# Substitutions in a minibinder against a plant protein phosphatase

The target was a protein-serine/threonine phosphatase from flowering plants (Mesangiospermae), possibly a single domain of the full protein.

Target sequence: MLKIELTVWTYQILLGKTDAKCMVHFIGHGGAKVAEYVKQNLFSHLLRHPKFISDTKVAIDDAYKSTDSEFLESDSSQNQCGSTASTAVLVGDRLFVANVGDSRAIICRGGNAIAVSKDHKPDQTDERQRIEDAGGFVMWAGTWRVGGVLAVSRAFGDKLLKQYVVVDPEIRVRNADPFNVCYVYLPLKMHM

The starting design was a 63-residue minibinder in which a long N-terminal loop led into two helices.

Starting sequence: EMAPLDANGEPYTGPPPEITSPEDDQEVIDFAIRVIERLLRGEITAEEARREVRIFYDEVAAR

Predicted structure:
Amino acid sequence: MLKIELTVWTYQILLGKTDAKCMVHFIGHGGAKVAEYVKQNLFSHLLRHPKFISDTKVAIDDAYKSTDSEFLESDSSQNQCGSTASTAVLVGDRLFVANVGDSRAIICRGGNAIAVSKDHKPDQTDERQRIEDAGGFVMWAGTWRVGGVLAVSRAFGDKLLKQYVVVDPEIRVRNADPFNVCYVYLPLKMHM
Amino acid sequence: EMAPLDANGEPYTGPPPEITSPEDDQEVIDFAIRVIERLLRGEITAEEARREVRIFYDEVAAR
Repeated sequence: MLKIELTVWTYQILLGKTDAKCMVHFIGHGGAKVAEYVKQNLFSHLLRHPKFISDTKVAIDDAYKSTDSEFLESDSSQNQCGSTASTAVLVGDRLFVANVGDSRAIICRGGNAIAVSKDHKPDQTDERQRIEDAGGFVMWAGTWRVGGVLAVSRAFGDKLLKQYVVVDPEIRVRNADPFNVCYVYLPLKMHM
Repeated sequence: EMAPLDANGEPYTGPPPEITSPEDDQEVIDFAIRVIERLLRGEITAEEARREVRIFYDEVAAR
């Protein structure tokens, strides 16, 4: 069963003049352990990154990789446990949206929904090619699956499949309008 | 919508077979994990691994 988490932080940075906000959404698989680890550690890695303000995209990328590496070193018994993640980071007037997995982030602008992330599914041409180049395979097994097991092509954790299921986020950047609202949703219903 | 492939790798035009039992789902996943472990140890190729998992999945789905 997938577990859905939404966490929002607001920070005031550098002499109180620059606001930063972060929203993170996780869907765990094989239990909640990876999602909880990412919830507890990803934001800390991001905020402590020396380039968090000067190069936020690099900071997010490094935070994803560091968080994943630390989890994998700390829990060698978790072969089938992992989590997707969608992270929206607002720094000044720039909105960064980072995604691994099959979650989808949108913004609402003037009543219109605009997609601001790309899903990571095993059957997408680039994802499948990368997995096959790494020595793995993708096949249909009720849905498209990496190695017949996992229905996402990028995630935190998933130690057994890590060579194929990477944590590299897709990051998109845009200017933020103060009236924009960022939502994250899944193909599966999140709210009941 | 994703388009499934048949056992020969060709586009499947009918409804895909579906595993409907929780025990069958876990059995397929456990088998696939063992195949992937062999693949990672270099004991079989990716093509051999795909074939083994496909065959087993199809056998379970036919129950």

The site centred on the target strands carrying F137, M139, W140 and W144, together with nearby loops and a helical stretch at Y164. The binder's N-terminal loop lay against the two tryptophans, its first helix against target G147, L160 and L161, and its second helix along target F137 and M139. Every structure and binding effect described here was computed, not measured.

## A to F at position 32 and V to L at position 53

Predicted affinity fell sharply with this pair of substitutions. Binder A32, in the first helix, had only grazed target G147, G148 and V149, while V53, in the second, had rested on target M139. The variant could not be placed reliably. Added bulk may have crowded the interface, but neither substitution was isolated.

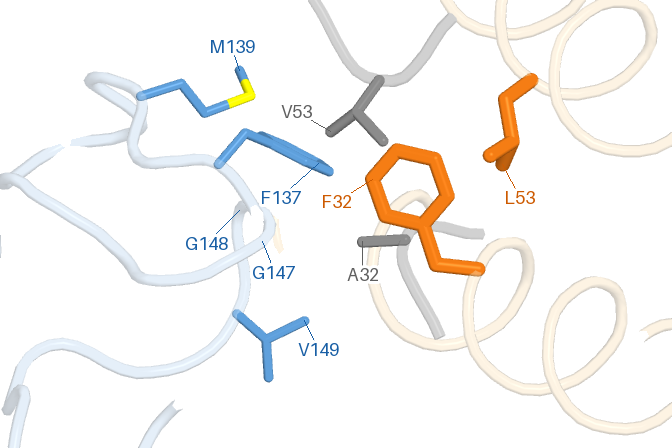
A to F at position 32 and V to L at position 53, laid onto the earlier pose, with old side chains gray, new ones orange and target F137, M139 and G147 to V149 blue. Each close-up shows one of several predicted models, with close polar atoms joined by dashes; the text counts only contacts that most of the models share.

## R to S at position 50

Serine at this second-helix position reduced predicted binding. Binder R50 had lain against target F137, and without it no dependable pose emerged. Serine probably fell short of a ring that arginine's long side chain could cover.

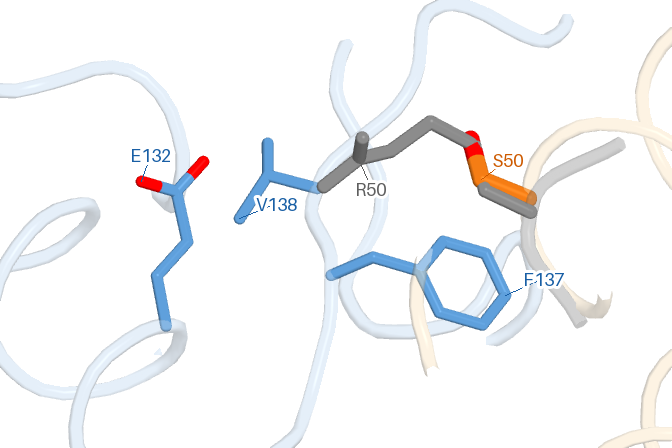
R to S at position 50, with target E132, F137 and V138.

## R to Q at position 50

The predicted effect of glutamine was negative. Binder Q50 kept the contact with target F137 and added M139, while the pose shifted and binder E37 met target L160. These contacts did not explain the decrease, though arginine's length or charge may have mattered.

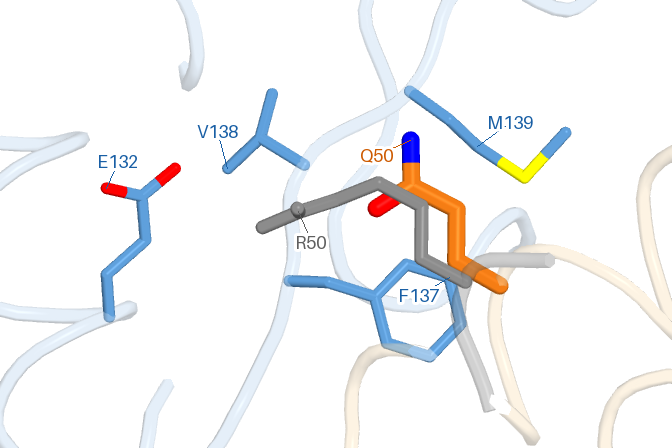
R to Q at position 50, with target E132, F137, V138 and M139.

## V to H at position 53

Predicted affinity rose substantially with histidine. Binder V53 had touched only target M139, whereas H53 also reached G148. Glycine leaves the backbone exposed, which plausibly suited a flat ring. Elsewhere, binder M2 gained target R128 and binder I36 gained target F137. This variant became the best design so far.

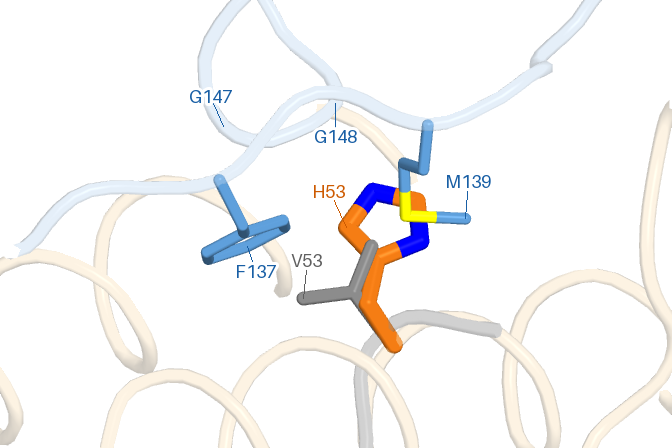
V to H at position 53, with target F137, M139, G147 and G148.

## I to V at position 29, I to L at 33, I to D at 36 and R to P at 50

Together these substitutions caused a large decrease in predicted affinity. Binder I29 had brushed the target, I33 had contacted target Q80 and L160, I36 target F137, G147, L160 and L161, and R50 target F137.

The variant docked differently, with V29 on target I106, L33 near target C108, D36 hydrogen-bonded to target Y183 and P50 on target V181. A charge in a hydrophobic patch and a proline in a helix were both plausible causes.

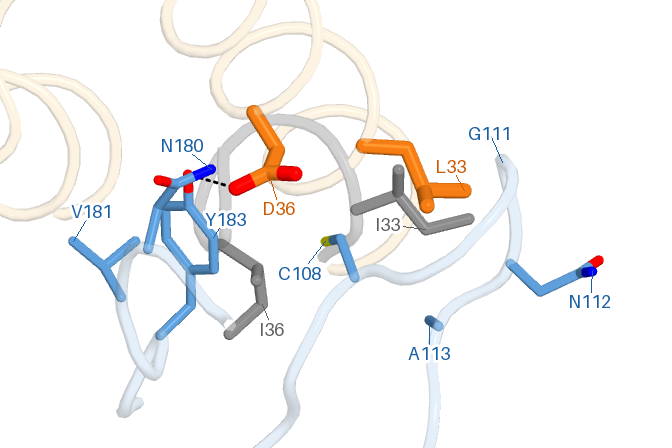
I to D at position 36 and I to L at position 33, with the old binder laid onto the new pose near target C108, N112, A113 and Y183.

## A to E at position 3, L to V at 39, A to E at 46 and A to F at 49

Predicted binding was greatly reduced, and the pose became uncertain. Binder A3 had skimmed target W144. The other three positions surrounded target F137, with L39 and A49 against it and A46 lightly touching it and the preceding glycines. Reshaping that enclosure may have spoiled the fit, although the individual effects were unknown.

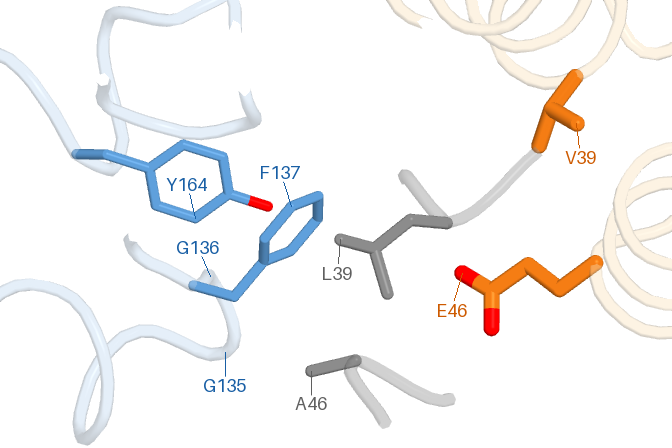
A to E at position 46 and L to V at position 39, laid onto the earlier pose beside target G135, G136, F137 and Y164.

## A to S at position 3 and P to L at position 16

These two loop substitutions had a strongly negative predicted effect. Binder S3 grazed target W144 as alanine had, L16 replaced proline against target W140, and binder I33 gained target V149. The contacts offered no explanation, but losing proline's rigidity may have loosened the loop.

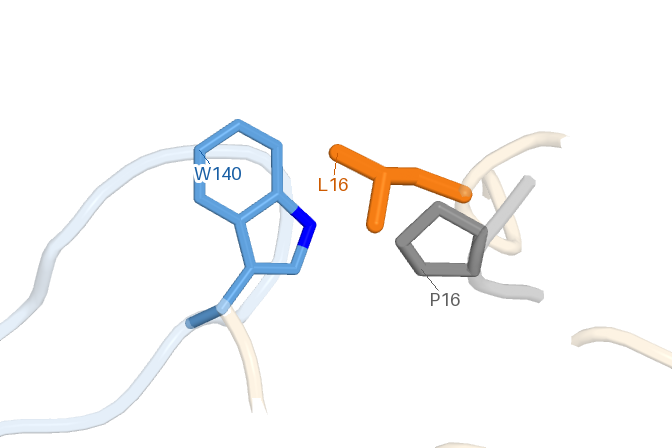
P to L at position 16, with target W140.

## I to V at position 36 and L to N at position 40

Predicted affinity increased with this first-helix pair. Binder V36 gave up isoleucine's contact with target F137 but kept G147, L160 and L161. Binder L40 had lain against target L160 and Y164, whereas N40 hydrogen-bonded to the backbone of L160 and to Q163 and Y164. Binder A32 also settled onto target G148, and I33 onto target V149.

An amide seemed to suit this polar edge, and the smaller valine may have let the helix sit closer, though neither was tested alone. Both were carried forward with H53 in the new best design so far.

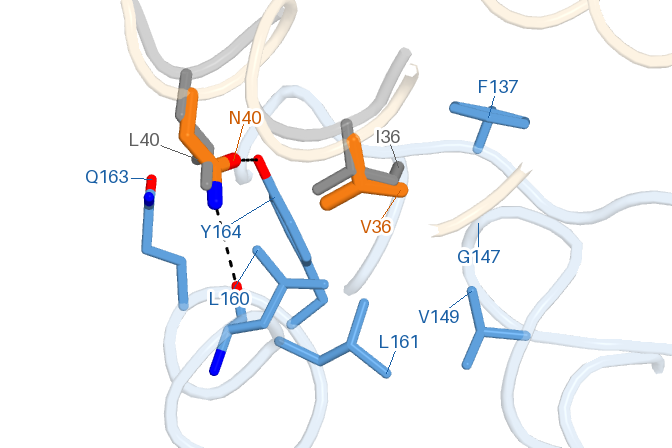
I to V at position 36 and L to N at position 40, with target F137, G147, L160, L161, Q163 and Y164.

## A to V at position 3 and P to E at position 22

Predicted affinity dropped steeply. Binder position 22, in the first helix, had no lasting target contact with either residue. The pose shifted, and binder V3 left the edge of target W144 to form a backbone hydrogen bond with target C182, as did binder E1. Binder M2 traded target D123, R128 and V138 for M23 and A88, suggesting that the displaced N-terminus was costly.

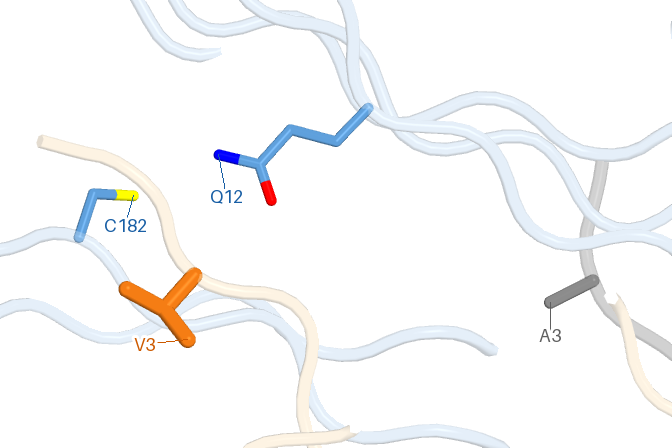
A to V at position 3, with the old binder laid onto the new pose near target Q12 and C182.

## R to A at position 54

Predicted binding was essentially unchanged, and the substitution was not kept. Binder R54 had rested on target M139, which alanine scarcely reached, and binder R50 also lost that methionine. These contacts appeared dispensable, perhaps because H53 already lay against it.

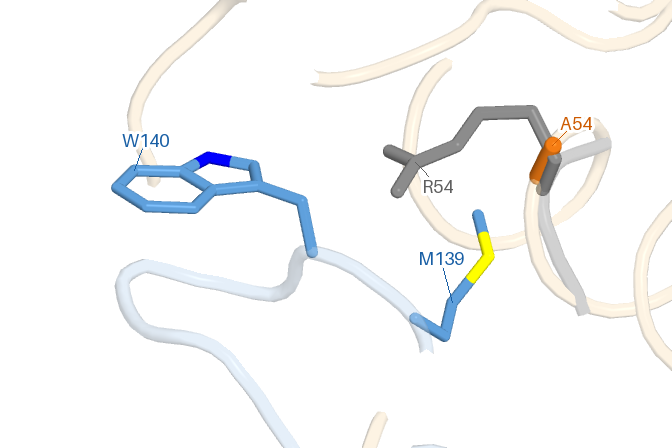
R to A at position 54, with target M139 and W140.

## P to R at position 4 and L to H at position 39

The predicted effect was large and negative. Binder P4 had lain against target W140 and W144, but R4 held no stable contact. Binder H39 kept leucine's contact with target F137 and added a hydrogen bond to the G135 backbone. As the pose shifted, binder M2 lost target R128 and V138, and N40 lost its bond to target Y164. Proline's ring suits tryptophan faces, so its removal was a plausible, unisolated cause.

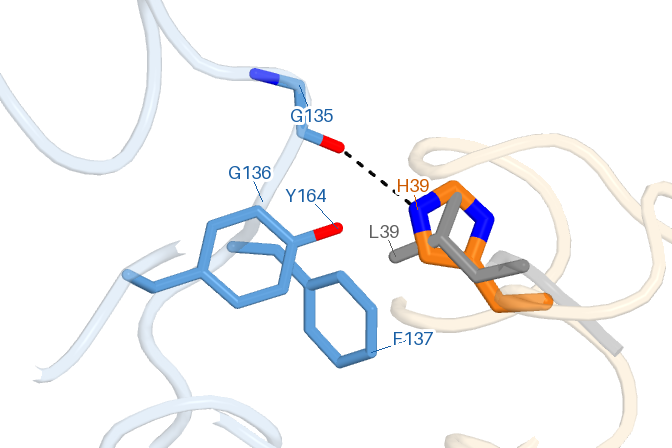
L to H at position 39, with target G135, G136, F137 and Y164.

## A to V at position 3

On its own, this substitution greatly reduced predicted binding. The pose again shifted, taking binder V3 from target W144 to backbone hydrogen bonds with target C182 and V184 and contact with Y183. Binder M2 again lost target D123, R128 and V138. In this background, valine alone was enough to displace the modelled N-terminus.

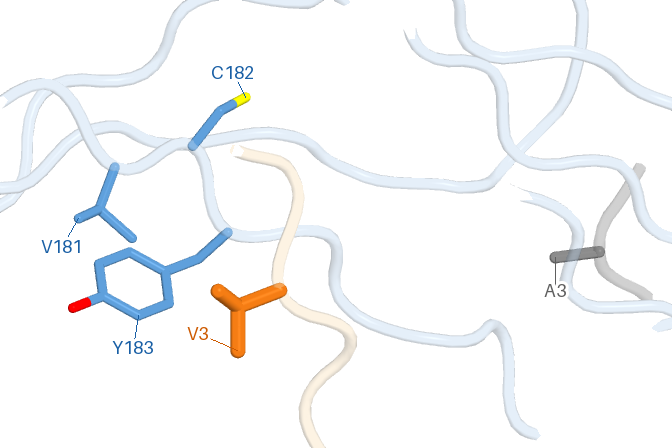
A to V at position 3, with the old binder laid onto the new pose near target V181, C182 and Y183.

## P to E at position 22

Predicted affinity decreased. Neither residue made a persistent target contact, so the interface did not account for the result. Proline may have helped to set the start of the binder's first helix.

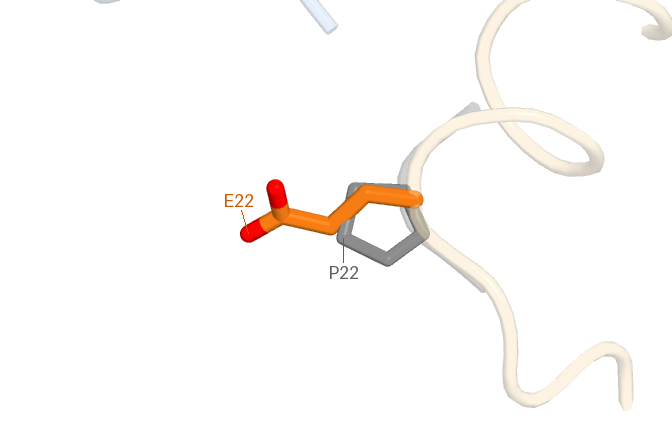
P to E at position 22, with no target residue close enough to be drawn.

## A to D at position 49

Aspartate brought a large fall in predicted affinity and left no trustworthy pose. Binder A49 had sat against target F137, where a larger, negatively charged group would probably have shed water without finding a polar partner.

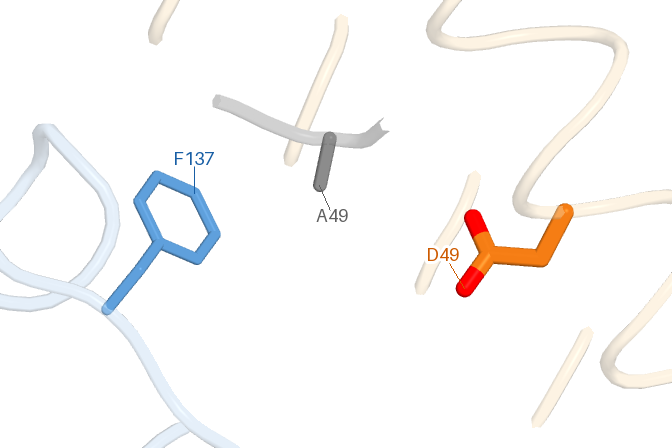
A to D at position 49, laid onto the earlier pose beside target F137.

## P to T at position 4 and R to I at position 54

Predicted binding was much reduced, again without a reliable pose. Binder P4 had contacted target W140 and W144, and R54 target M139. Since alanine had been tolerated at position 54, suspicion fell on the lost proline, although the branched isoleucine could also have interfered.

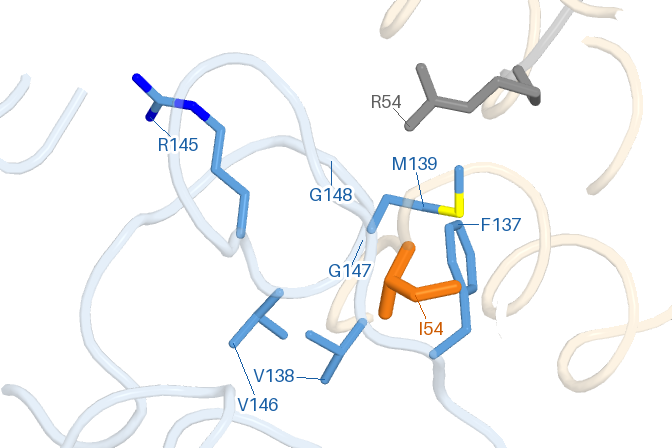
R to I at position 54, laid onto the earlier pose near target F137, M139 and R145.

## A to V at position 3, D to E at 25, F to Y at 31 and H to V at 53

Predicted binding was improved by this combination. Binder D25, in the first helix, had made no lasting contact, but the longer E25 formed a salt bridge with target R145. Position 31 stayed off the target with either ring. Binder V53 kept target M139 and lost G148, while V3 merely grazed target W144, as alanine had.

The salt bridge was an attractive explanation, but no variant isolated it. Valine at position 3 had previously been harmful and histidine at 53 helpful, so their effects may have depended on the surrounding sequence. All four substitutions entered the new best design so far.

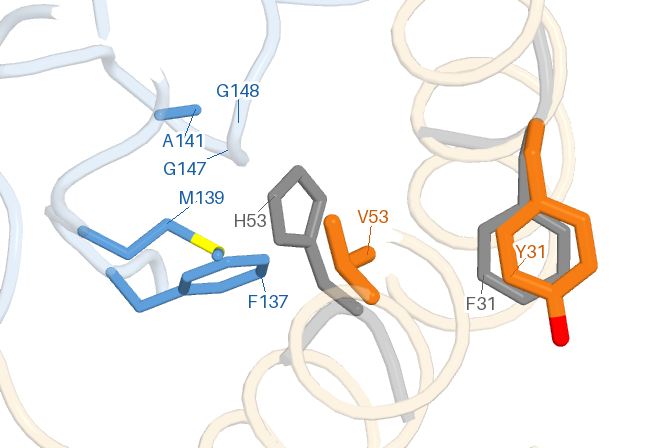
H to V at position 53 and F to Y at position 31, with target F137, M139, A141, G147 and G148.

## V to F at position 3, P to Y at 16, V to T at 36 and Y to S at 57

Predicted affinity decreased markedly. Binder F3 made a backbone hydrogen bond to target R128, Y16 extended from target W140 to W144, and P17 gained a backbone hydrogen bond to W140. However, binder T36 lost target G147 and L161, keeping only L160, and S57 hardly reached target A141, where tyrosine had rested. Binder M2 also lost target R128, and P4 lost target W140. The lost nonpolar contacts probably outweighed the additions.

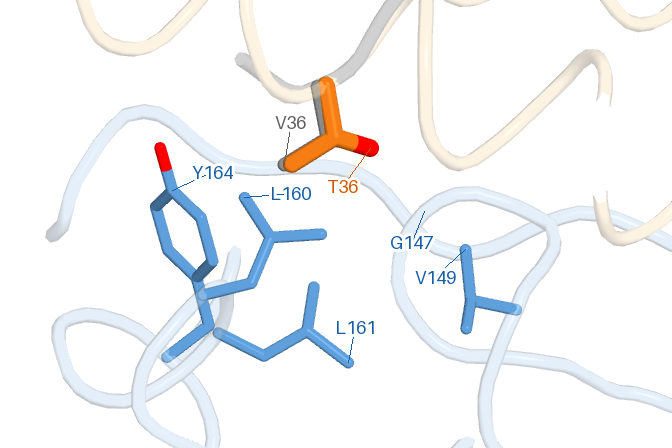
V to T at position 36, with target G147, V149, L160, L161 and Y164.

## R to Q at position 50, with E25, V36 and N40 present

In this background, glutamine lowered predicted affinity. Binder Q50 touched target F137 and M139 just as arginine had, while binder P4 lost target W140. The local contacts did not explain the loss, but it agreed with the earlier preference for arginine.

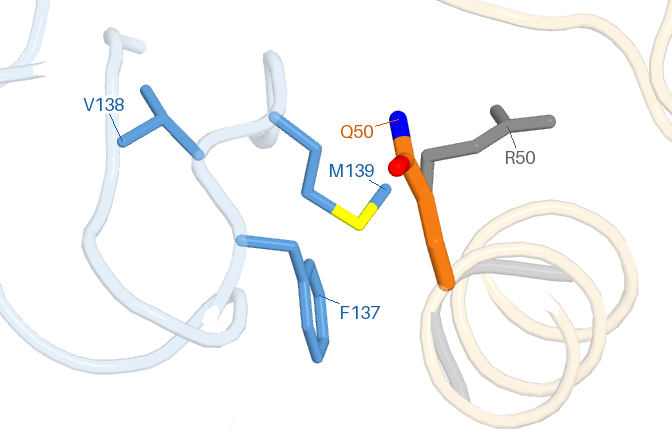
R to Q at position 50, with target F137, V138 and M139.

## The overall best design

The best design carried A to V at position 3, D to E at 25, F to Y at 31, I to V at 36 and L to N at 40, with position 53 back at valine. Its predicted binding was greatly improved over the start, and its interface was modelled with confidence.

Final sequence: EMVPLDANGEPYTGPPPEITSPEDEQEVIDYAIRVVERLNRGEITAEEARREVRIFYDEVAAR

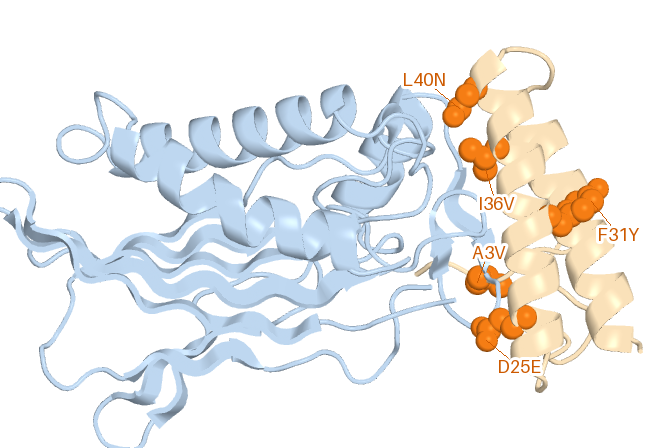
The whole final complex, with the target pale blue, the binder pale orange and side chains that differ from the start as orange spheres.

## What this target wanted from a binder

The predictions favored a largely nonpolar interface with well-placed polar partners. Target F137 was held by binder L39, a small A49 and the long R50, which outperformed serine and glutamine. Target M139 accepted valine or histidine at binder position 53, while R54 could be shortened to alanine in the background tested. Binder Y57 covered target A141.

Along the first helix, the favored designs placed a small A32 against target G148 and hydrophobic I33 and V36 against the patch around target L160. Binder N40 supplied an amide for the target's L160 backbone, Q163 and Y164, and E25 supplied an acid for target R145, though each arrived with other substitutions. In the loop, the predictions favored keeping M2 against target D123, R128, V138 and W144, and prolines at positions 4 and 16 against the target's tryptophans.

The clearest things to avoid were aspartate at binder position 49, the shorter residues tried at 50 and glutamate in place of P22. Polar residues at 36, bulk at 32 and loss of the loop prolines were also suspect, but appeared only in combinations. Position 3 called for caution, because valine there displaced the modelled N-terminus in one background and was accommodated in another.